# Editing a nanobody against a thioredoxin domain-containing protein

Our target is a thioredoxin domain-containing protein from the Parcubacteria group.

Target sequence: MTIMKIIKFTALWCADCIVMRKTWVEISETFPQLEIEEYDFDEHEDVLKNYDVKKVPLTIFLDAEGNEVLRLEGMQNKKDLMEIIEQNLK

Starting nanobody, numbered sequentially along the chain: QVQLVESGGGLVQAGGSLRLSCAASRSSAVILIMGWYRQAPGKQRELVADINLFGITNYADSVKGRFTIARDNAKNTAYLQMNSLKPEDTAVYYCNAGYVSGGRGELWGQGTQVTVSS

Predicted structure:
Amino acid sequence: MTIMKIIKFTALWCADCIVMRKTWVEISETFPQLEIEEYDFDEHEDVLKNYDVKKVPLTIFLDAEGNEVLRLEGMQNKKDLMEIIEQNLK
Amino acid sequence: QVQLVESGGGLVQAGGSLRLSCAASRSSAVILIMGWYRQAPGKQRELVADINLFGITNYADSVKGRFTIARDNAKNTAYLQMNSLKPEDTAVYYCNAGYVSGGRGELWGQGTQVTVSS
């Protein structure tokens, strides 16, 4: 079983989001088939409303049917995030 | 700190049912897998069932079709429904959780006695 999609919410003014950019680059390179969508907090009102986004950074994991399985608010440890992804891709 | 709170268990007649619960306290930890192991007197601890974050289950052959594991991700709680119980199911049942919180961790519950009489 695999994670079907990660949705992340960021903003240009968000210091924690900027710090996490390198983490997300490494994730994309390590898991090239993983679908990652990113939405800017200031530009996607409809998507923000659909996911009840109140603060950034926010990372949401969806299953194959599009259901929210996990919601991670705020700064995330790279090793933990990689482990969550790795354990649930296969 | 991550802690496990177990409930359920007890004495039941053969053919009866019991339901075990295991709740993981929430902090910054992400609970990846939850499940139960059991240990009967004079035997090694064995996996009974586990369930991952996405609802994928694994069962020991001896309990397939009789036991059902489920989890509520919002509550970080797993449930083991034990139906058609047999005397051979008599054991101490231990909740187990694998998690991440700045690294990998594992926790065991204190154990819950299940006794199935003939």

Every structure and outcome here is a computed prediction, untested by experiment.

## 1. V100->T and G103->S

We begin in the binder's CDR3 loop. V100 packs against target helix residues D80, E83 and I84, while G103's backbone hydrogen-bonds to D80. The variant shows reduced predicted binding, with no reliable pose, so the start remains our working design. Perhaps the loop needs glycine's flexibility at 103.

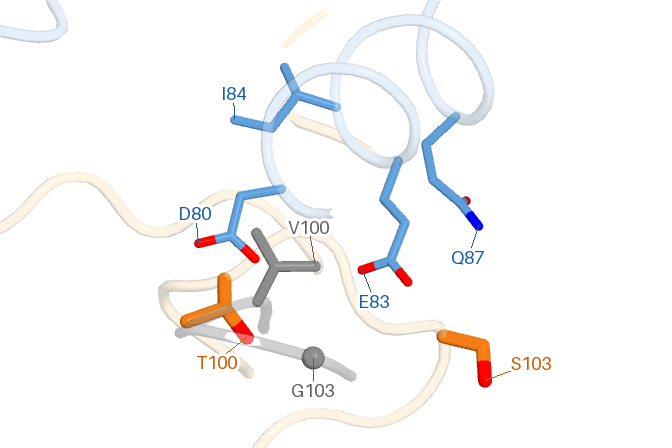
V100->T and G103->S near target D80, E83 and I84, with old side chains gray, new ones orange and target residues blue. In every panel, a dashed line is a polar contact in that particular model; a bond that most other predictions lack is treated as absent in the text.

## 2. L32->K, N52->L and G102->P

In CDR1, L32 rests on target I84 and Q87. In CDR2, N52 grazes target N88, and in CDR3, G102's backbone bonds to target D80. Predicted binding worsens, and no convincing pose emerges. Lysine brings charge to a hydrophobic contact and proline has no backbone NH, so either could be responsible.

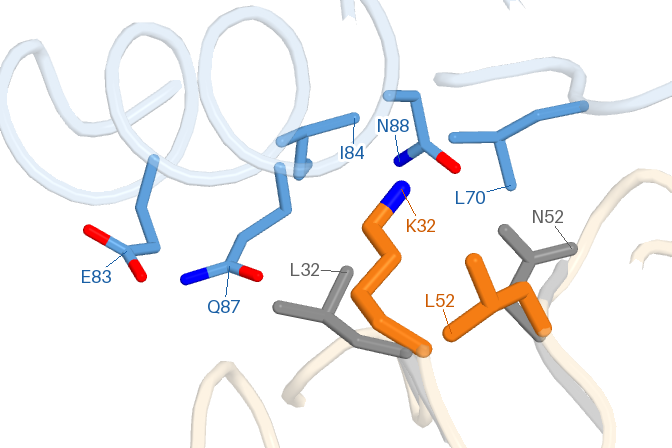
L32->K and N52->L overlaid on the earlier pose, near target I84, Q87 and N88.

## 3. L32->G, S101->R and G102->D

We still have L32 on target I84 and Q87, with S101 brushing target D80 and G102 bonded to it. These edits compromise predicted affinity and leave the pose uncertain. Glycine removes a packing side chain, and aspartate may repel the target's D80.

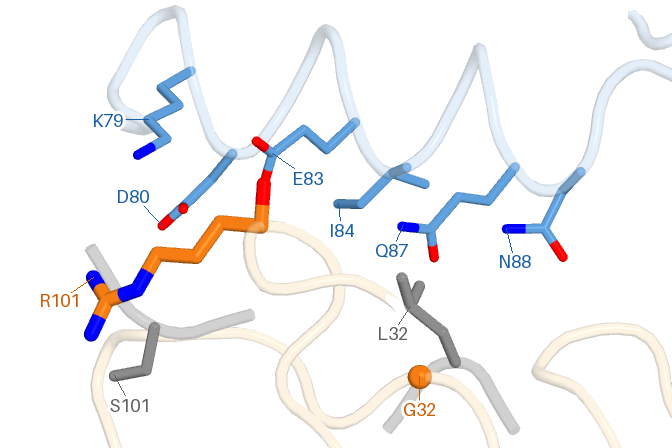
L32->G and S101->R near target D80, I84 and Q87.

## 4. V100->T and S101->H

V100 lies against target D80, E83 and I84, and S101 only skims D80. This variant shows improved predicted binding and becomes the working design.

T100 hydrogen-bonds to target D80 and packs on D80 and E83, while H101 stays peripheral. Binder G103 loses its bond, but L32 gains target E83, F54 gains I84, and N52 bonds to Q87's backbone. Threonine plausibly suits this acidic spot by keeping valine's shape and adding a hydroxyl. Step 1 also contained it, so the accompanying edit evidently matters.

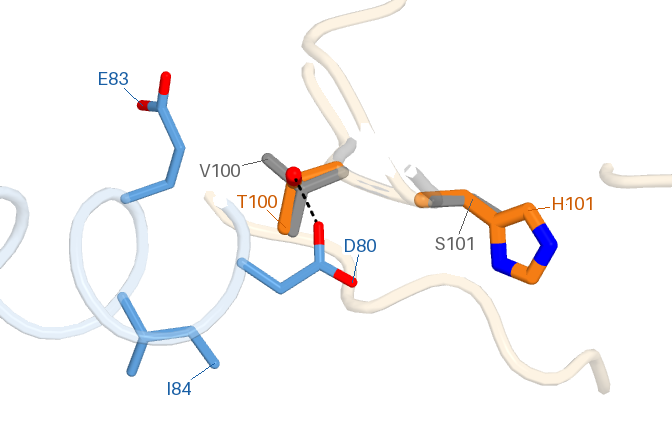
V100->T and S101->H near target D80, E83 and I84.

## 5. V30->I, I33->T and F54->W

In CDR1, V30 touches target L70 and I84, and I33 grazes Q87. In CDR2, F54 sits among target M4, V69, I84, Q87 and N88. Predicted binding improves, and we carry all three edits forward.

W54 keeps those partners, adds target F61 and D63, and hydrogen-bonds to I84's backbone. I30 packs on target L72, D80 and I84, T33 stays marginal, and binder I56 loses its packing on target K90. Tryptophan's larger ring and NH seem suited to the space between helix and strands, though the edits share the credit.

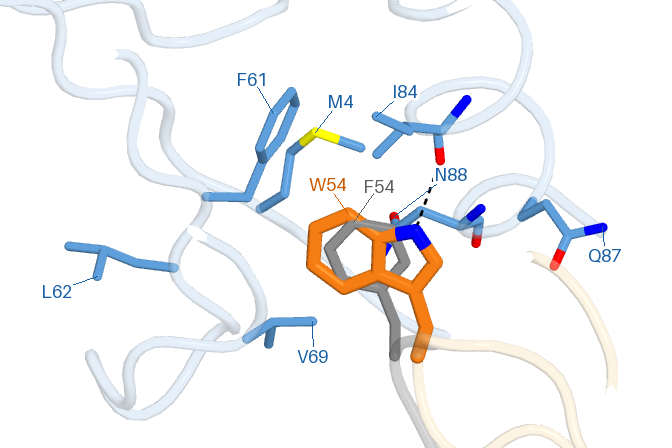
F54->W near target M4, F61, V69, I84 and N88.

## 6. I30->Y and L32->V

I30 contacts target L72, D80 and I84, and L32 covers E83, I84 and Q87. The pair severely compromises predicted affinity, leaving no dependable pose. Tyrosine may be too bulky here, and valine too short to reach along the helix.

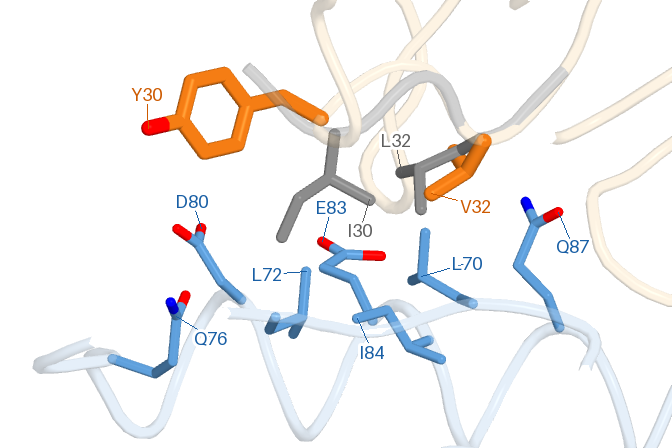
I30->Y and L32->V overlaid on the earlier pose, near target L72, E83 and I84.

## 7. T33->A, L53->N and I56->V

L53, in CDR2, packs on target I84. T33 grazes target Q87, and I56 skims T2, Q87, N88 and K90. The variant shows greatly reduced predicted binding and no settled pose. My suspect is asparagine, which puts a polar amide against a hydrophobic partner.

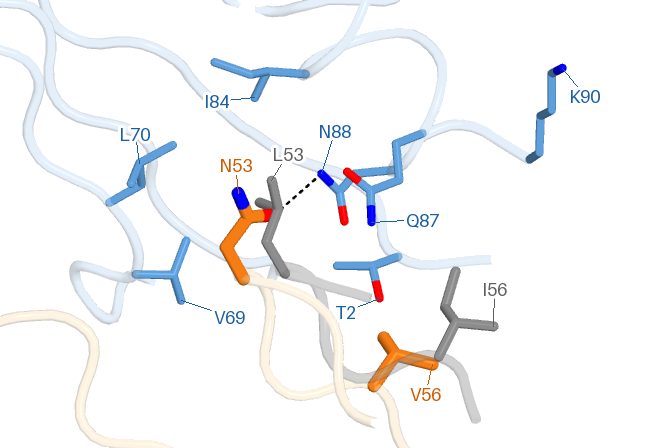
L53->N and I56->V near target V69, I84 and K90.

## 8. I56->M, T100->K and R104->N

I56 sits at the interface's edge, T100 hydrogen-bonds to target D80, and R104 forms a salt bridge with target E83. Predicted binding worsens sharply, with no trustworthy pose. Asparagine cannot supply the salt bridge, and lysine, despite its complementary charge, may not fit threonine's space.

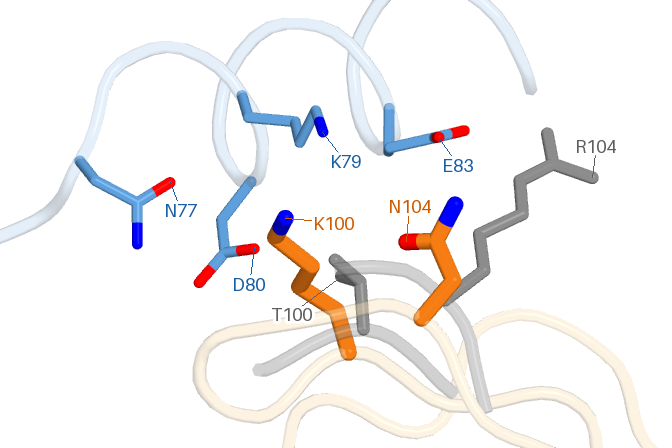
T100->K and R104->N overlaid on the earlier pose, near target D80 and E83.

## 9. N52->K and G98->K

N52 hydrogen-bonds to the backbone of target Q87, while G98, in CDR3, has no lasting target contact. These edits boost predicted affinity, and both join the working design.

K52 packs against target Q87. Binder L32 trades its packing on Q87 for a backbone hydrogen bond, and binder L53 gains a backbone bond to Q87 plus packing on target V69. The loops may simply seat better. K98 still has no steady partner, so contacts cannot tell us its role.

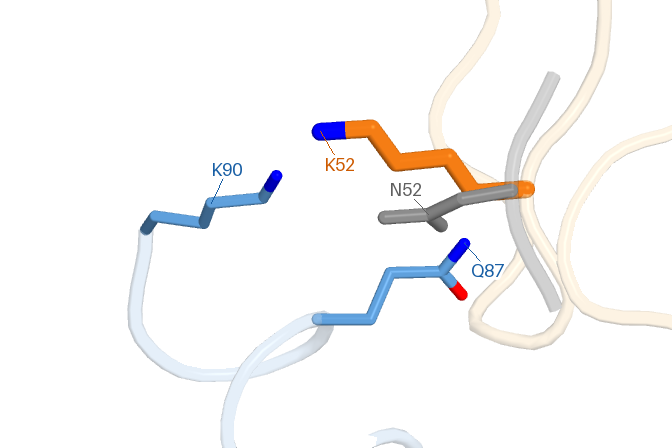
N52->K near target Q87 and K90.

## 10. K52->Q and T100->Y

K52 leans on target Q87, and T100 bonds to D80 while packing on D80 and E83. This variant shows much weaker predicted binding, and its placement is uncertain. Tyrosine keeps a hydroxyl, but probably holds it too far out on too large a ring.

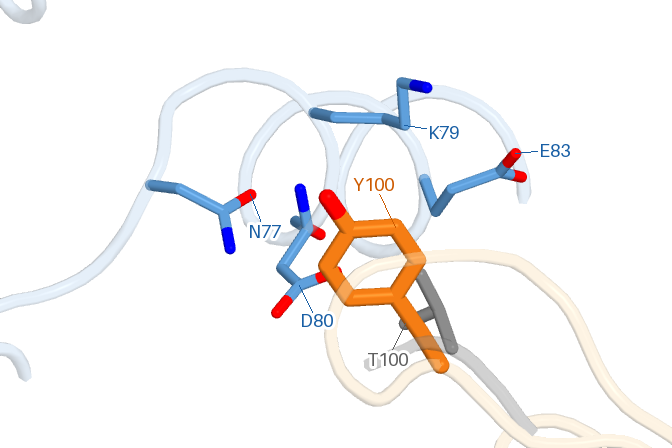
T100->Y overlaid on the earlier pose, near target K79, D80 and E83.

## 11. K52->S, W54->V and T100->N

Here we edit the residues holding target Q87, the patch around F61 and V69, and D80, respectively. Predicted binding worsens greatly, with no credible pose. Valine probably leaves much of tryptophan's space empty, although all three contacts change at once.

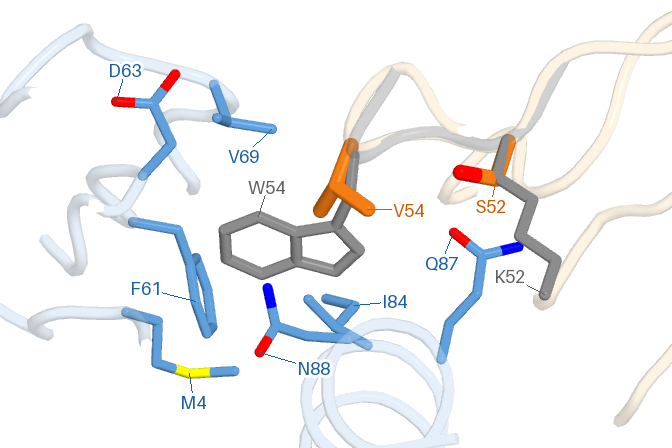
W54->V and K52->S overlaid on the earlier pose, near target F61, V69 and Q87.

## 12. L32->V and G102->P

L32 packs on target E83 and I84, and its backbone bonds to Q87. G102's backbone bonds to target D80. The edits severely compromise predicted affinity, and no firm pose appears. Each has featured in an earlier setback, and shorter reach or a stiffer loop could explain this one.

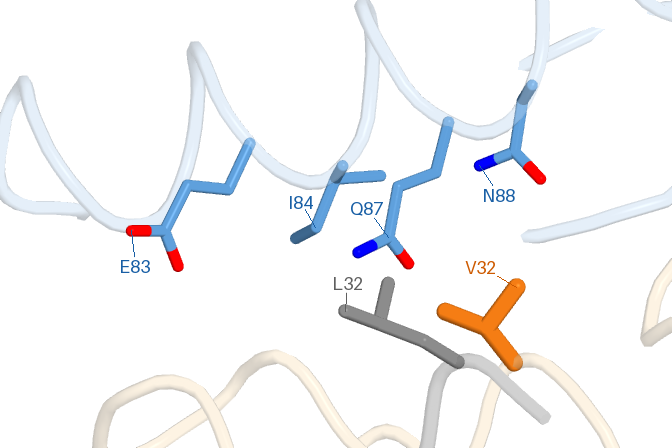
L32->V near target E83, I84 and Q87.

## 13. T33->G and W54->F

T33 now hydrogen-bonds to target Q87, and W54 spans the patch around F61 and V69, bonding to I84's backbone. The variant shows greatly reduced predicted binding.

G33 makes no lasting contact. F54 keeps target D63, V69 and N88 but shifts toward M1, T2 and I3, losing F61 and the backbone bond. Binder L32 and K52 release target Q87, and L53 leaves I84. Tryptophan and threonine together may be what holds these loops against the helix.

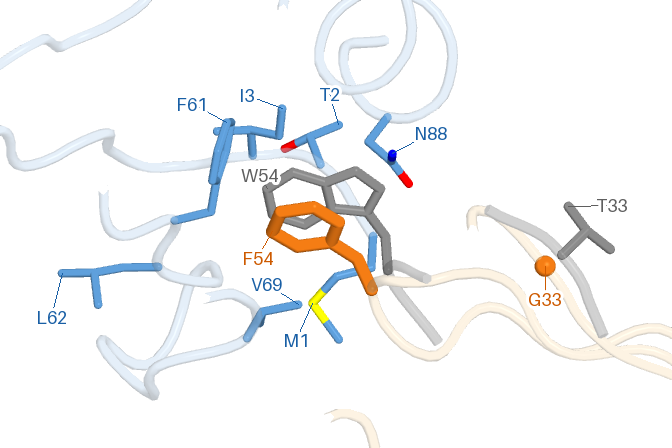
W54->F and T33->G near target M1, I3, V69 and N88.

## 14. I30->L and H101->F

I30 sits against target L72, D80 and I84, and H101's backbone now bonds to D80. Predicted binding worsens sharply, without a reliable pose. The contacts don't readily explain this, since leucine stays hydrophobic and phenylalanine keeps the backbone. Branching at 30 or polarity at 101 may matter.

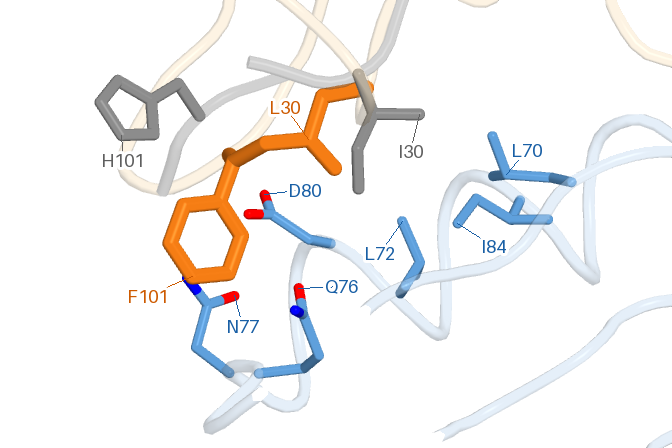
I30->L and H101->F overlaid on the earlier pose, near target L72, D80 and I84.

## 15. L32->I, W54->R and G102->E

L32 lines the target helix at E83 and I84, W54 covers target F61 and V69, and G102 bonds to target D80. These edits heavily compromise predicted affinity, leaving the pose unresolved. Arginine brings charge to a largely hydrophobic patch, and glutamate may repel D80.

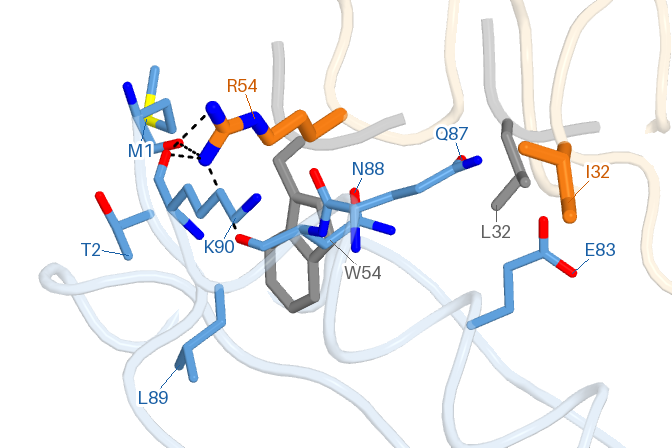
W54->R and L32->I near target E83, Q87 and N88.

## 16. I30->L and G102->S

I30 touches target L72, D80 and I84, and G102 keeps its backbone bond to D80. The variant shows far weaker predicted binding and no convincing pose. Leucine branches farther from the backbone and serine is less flexible than glycine, so even conservative swaps may disturb the fit.

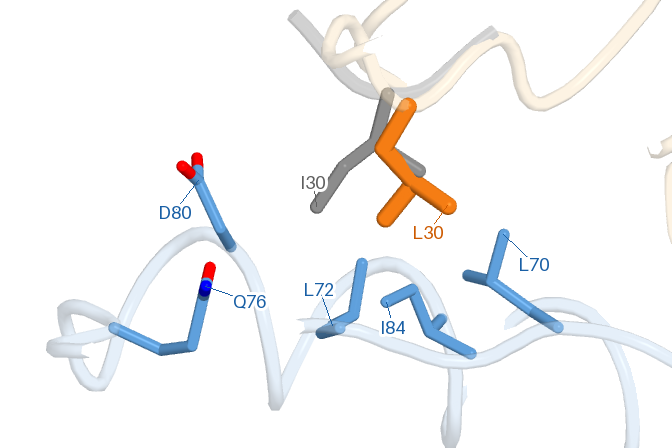
I30->L overlaid on the earlier pose, near target L72, D80 and I84.

## What this target wants

The best design comes from step 9 and includes the edits of steps 4 and 5. Its modelled interface is confident, and its predicted binding is far better than the start's.

Final sequence: QVQLVESGGGLVQAGGSLRLSCAASRSSAIILTMGWYRQAPGKQRELVADIKLWGITNYADSVKGRFTIARDNAKNTAYLQMNSLKPEDTAVYYCNAKYTHGGRGELWGQGTQVTVSS

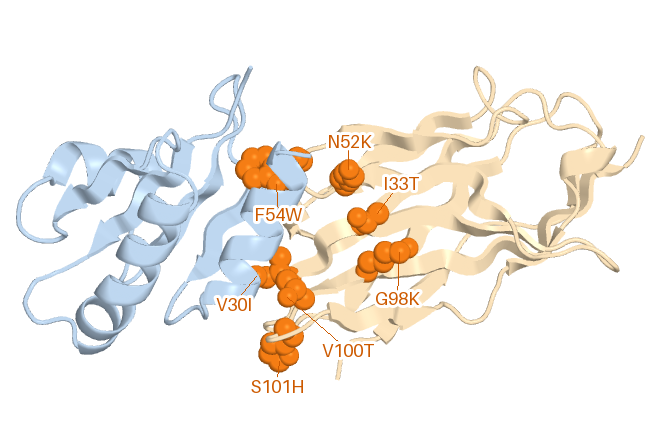
The final complex, with the target pale blue, the binder pale orange and side chains that differ from the start as orange spheres.

The predictions favor a binder that covers the target's hydrophobic patch around I84 and the neighboring strands. That means a large aromatic with a hydrogen-bond donor, W54, supported by branched hydrophobic side chains at I30, L32 and L53.

They also favor polar contacts along the target helix. For D80, the binder offers the small hydroxyl-bearing T100 and the backbones of H101 and G102. For E83, it offers positively charged R104. For Q87, it offers hydrogen-bonding T33, the long side chain of K52, and the backbones of L32 and L53. Framework residue N73 adds a bond to target V69's backbone.

Because the edits always come in groups, individual verdicts remain inferences. Still, the predictions argue against shrinking or charging binder position 54, reshaping 30 or 32, putting bulk at 100, giving up R104's charge, or replacing the glycine at 102.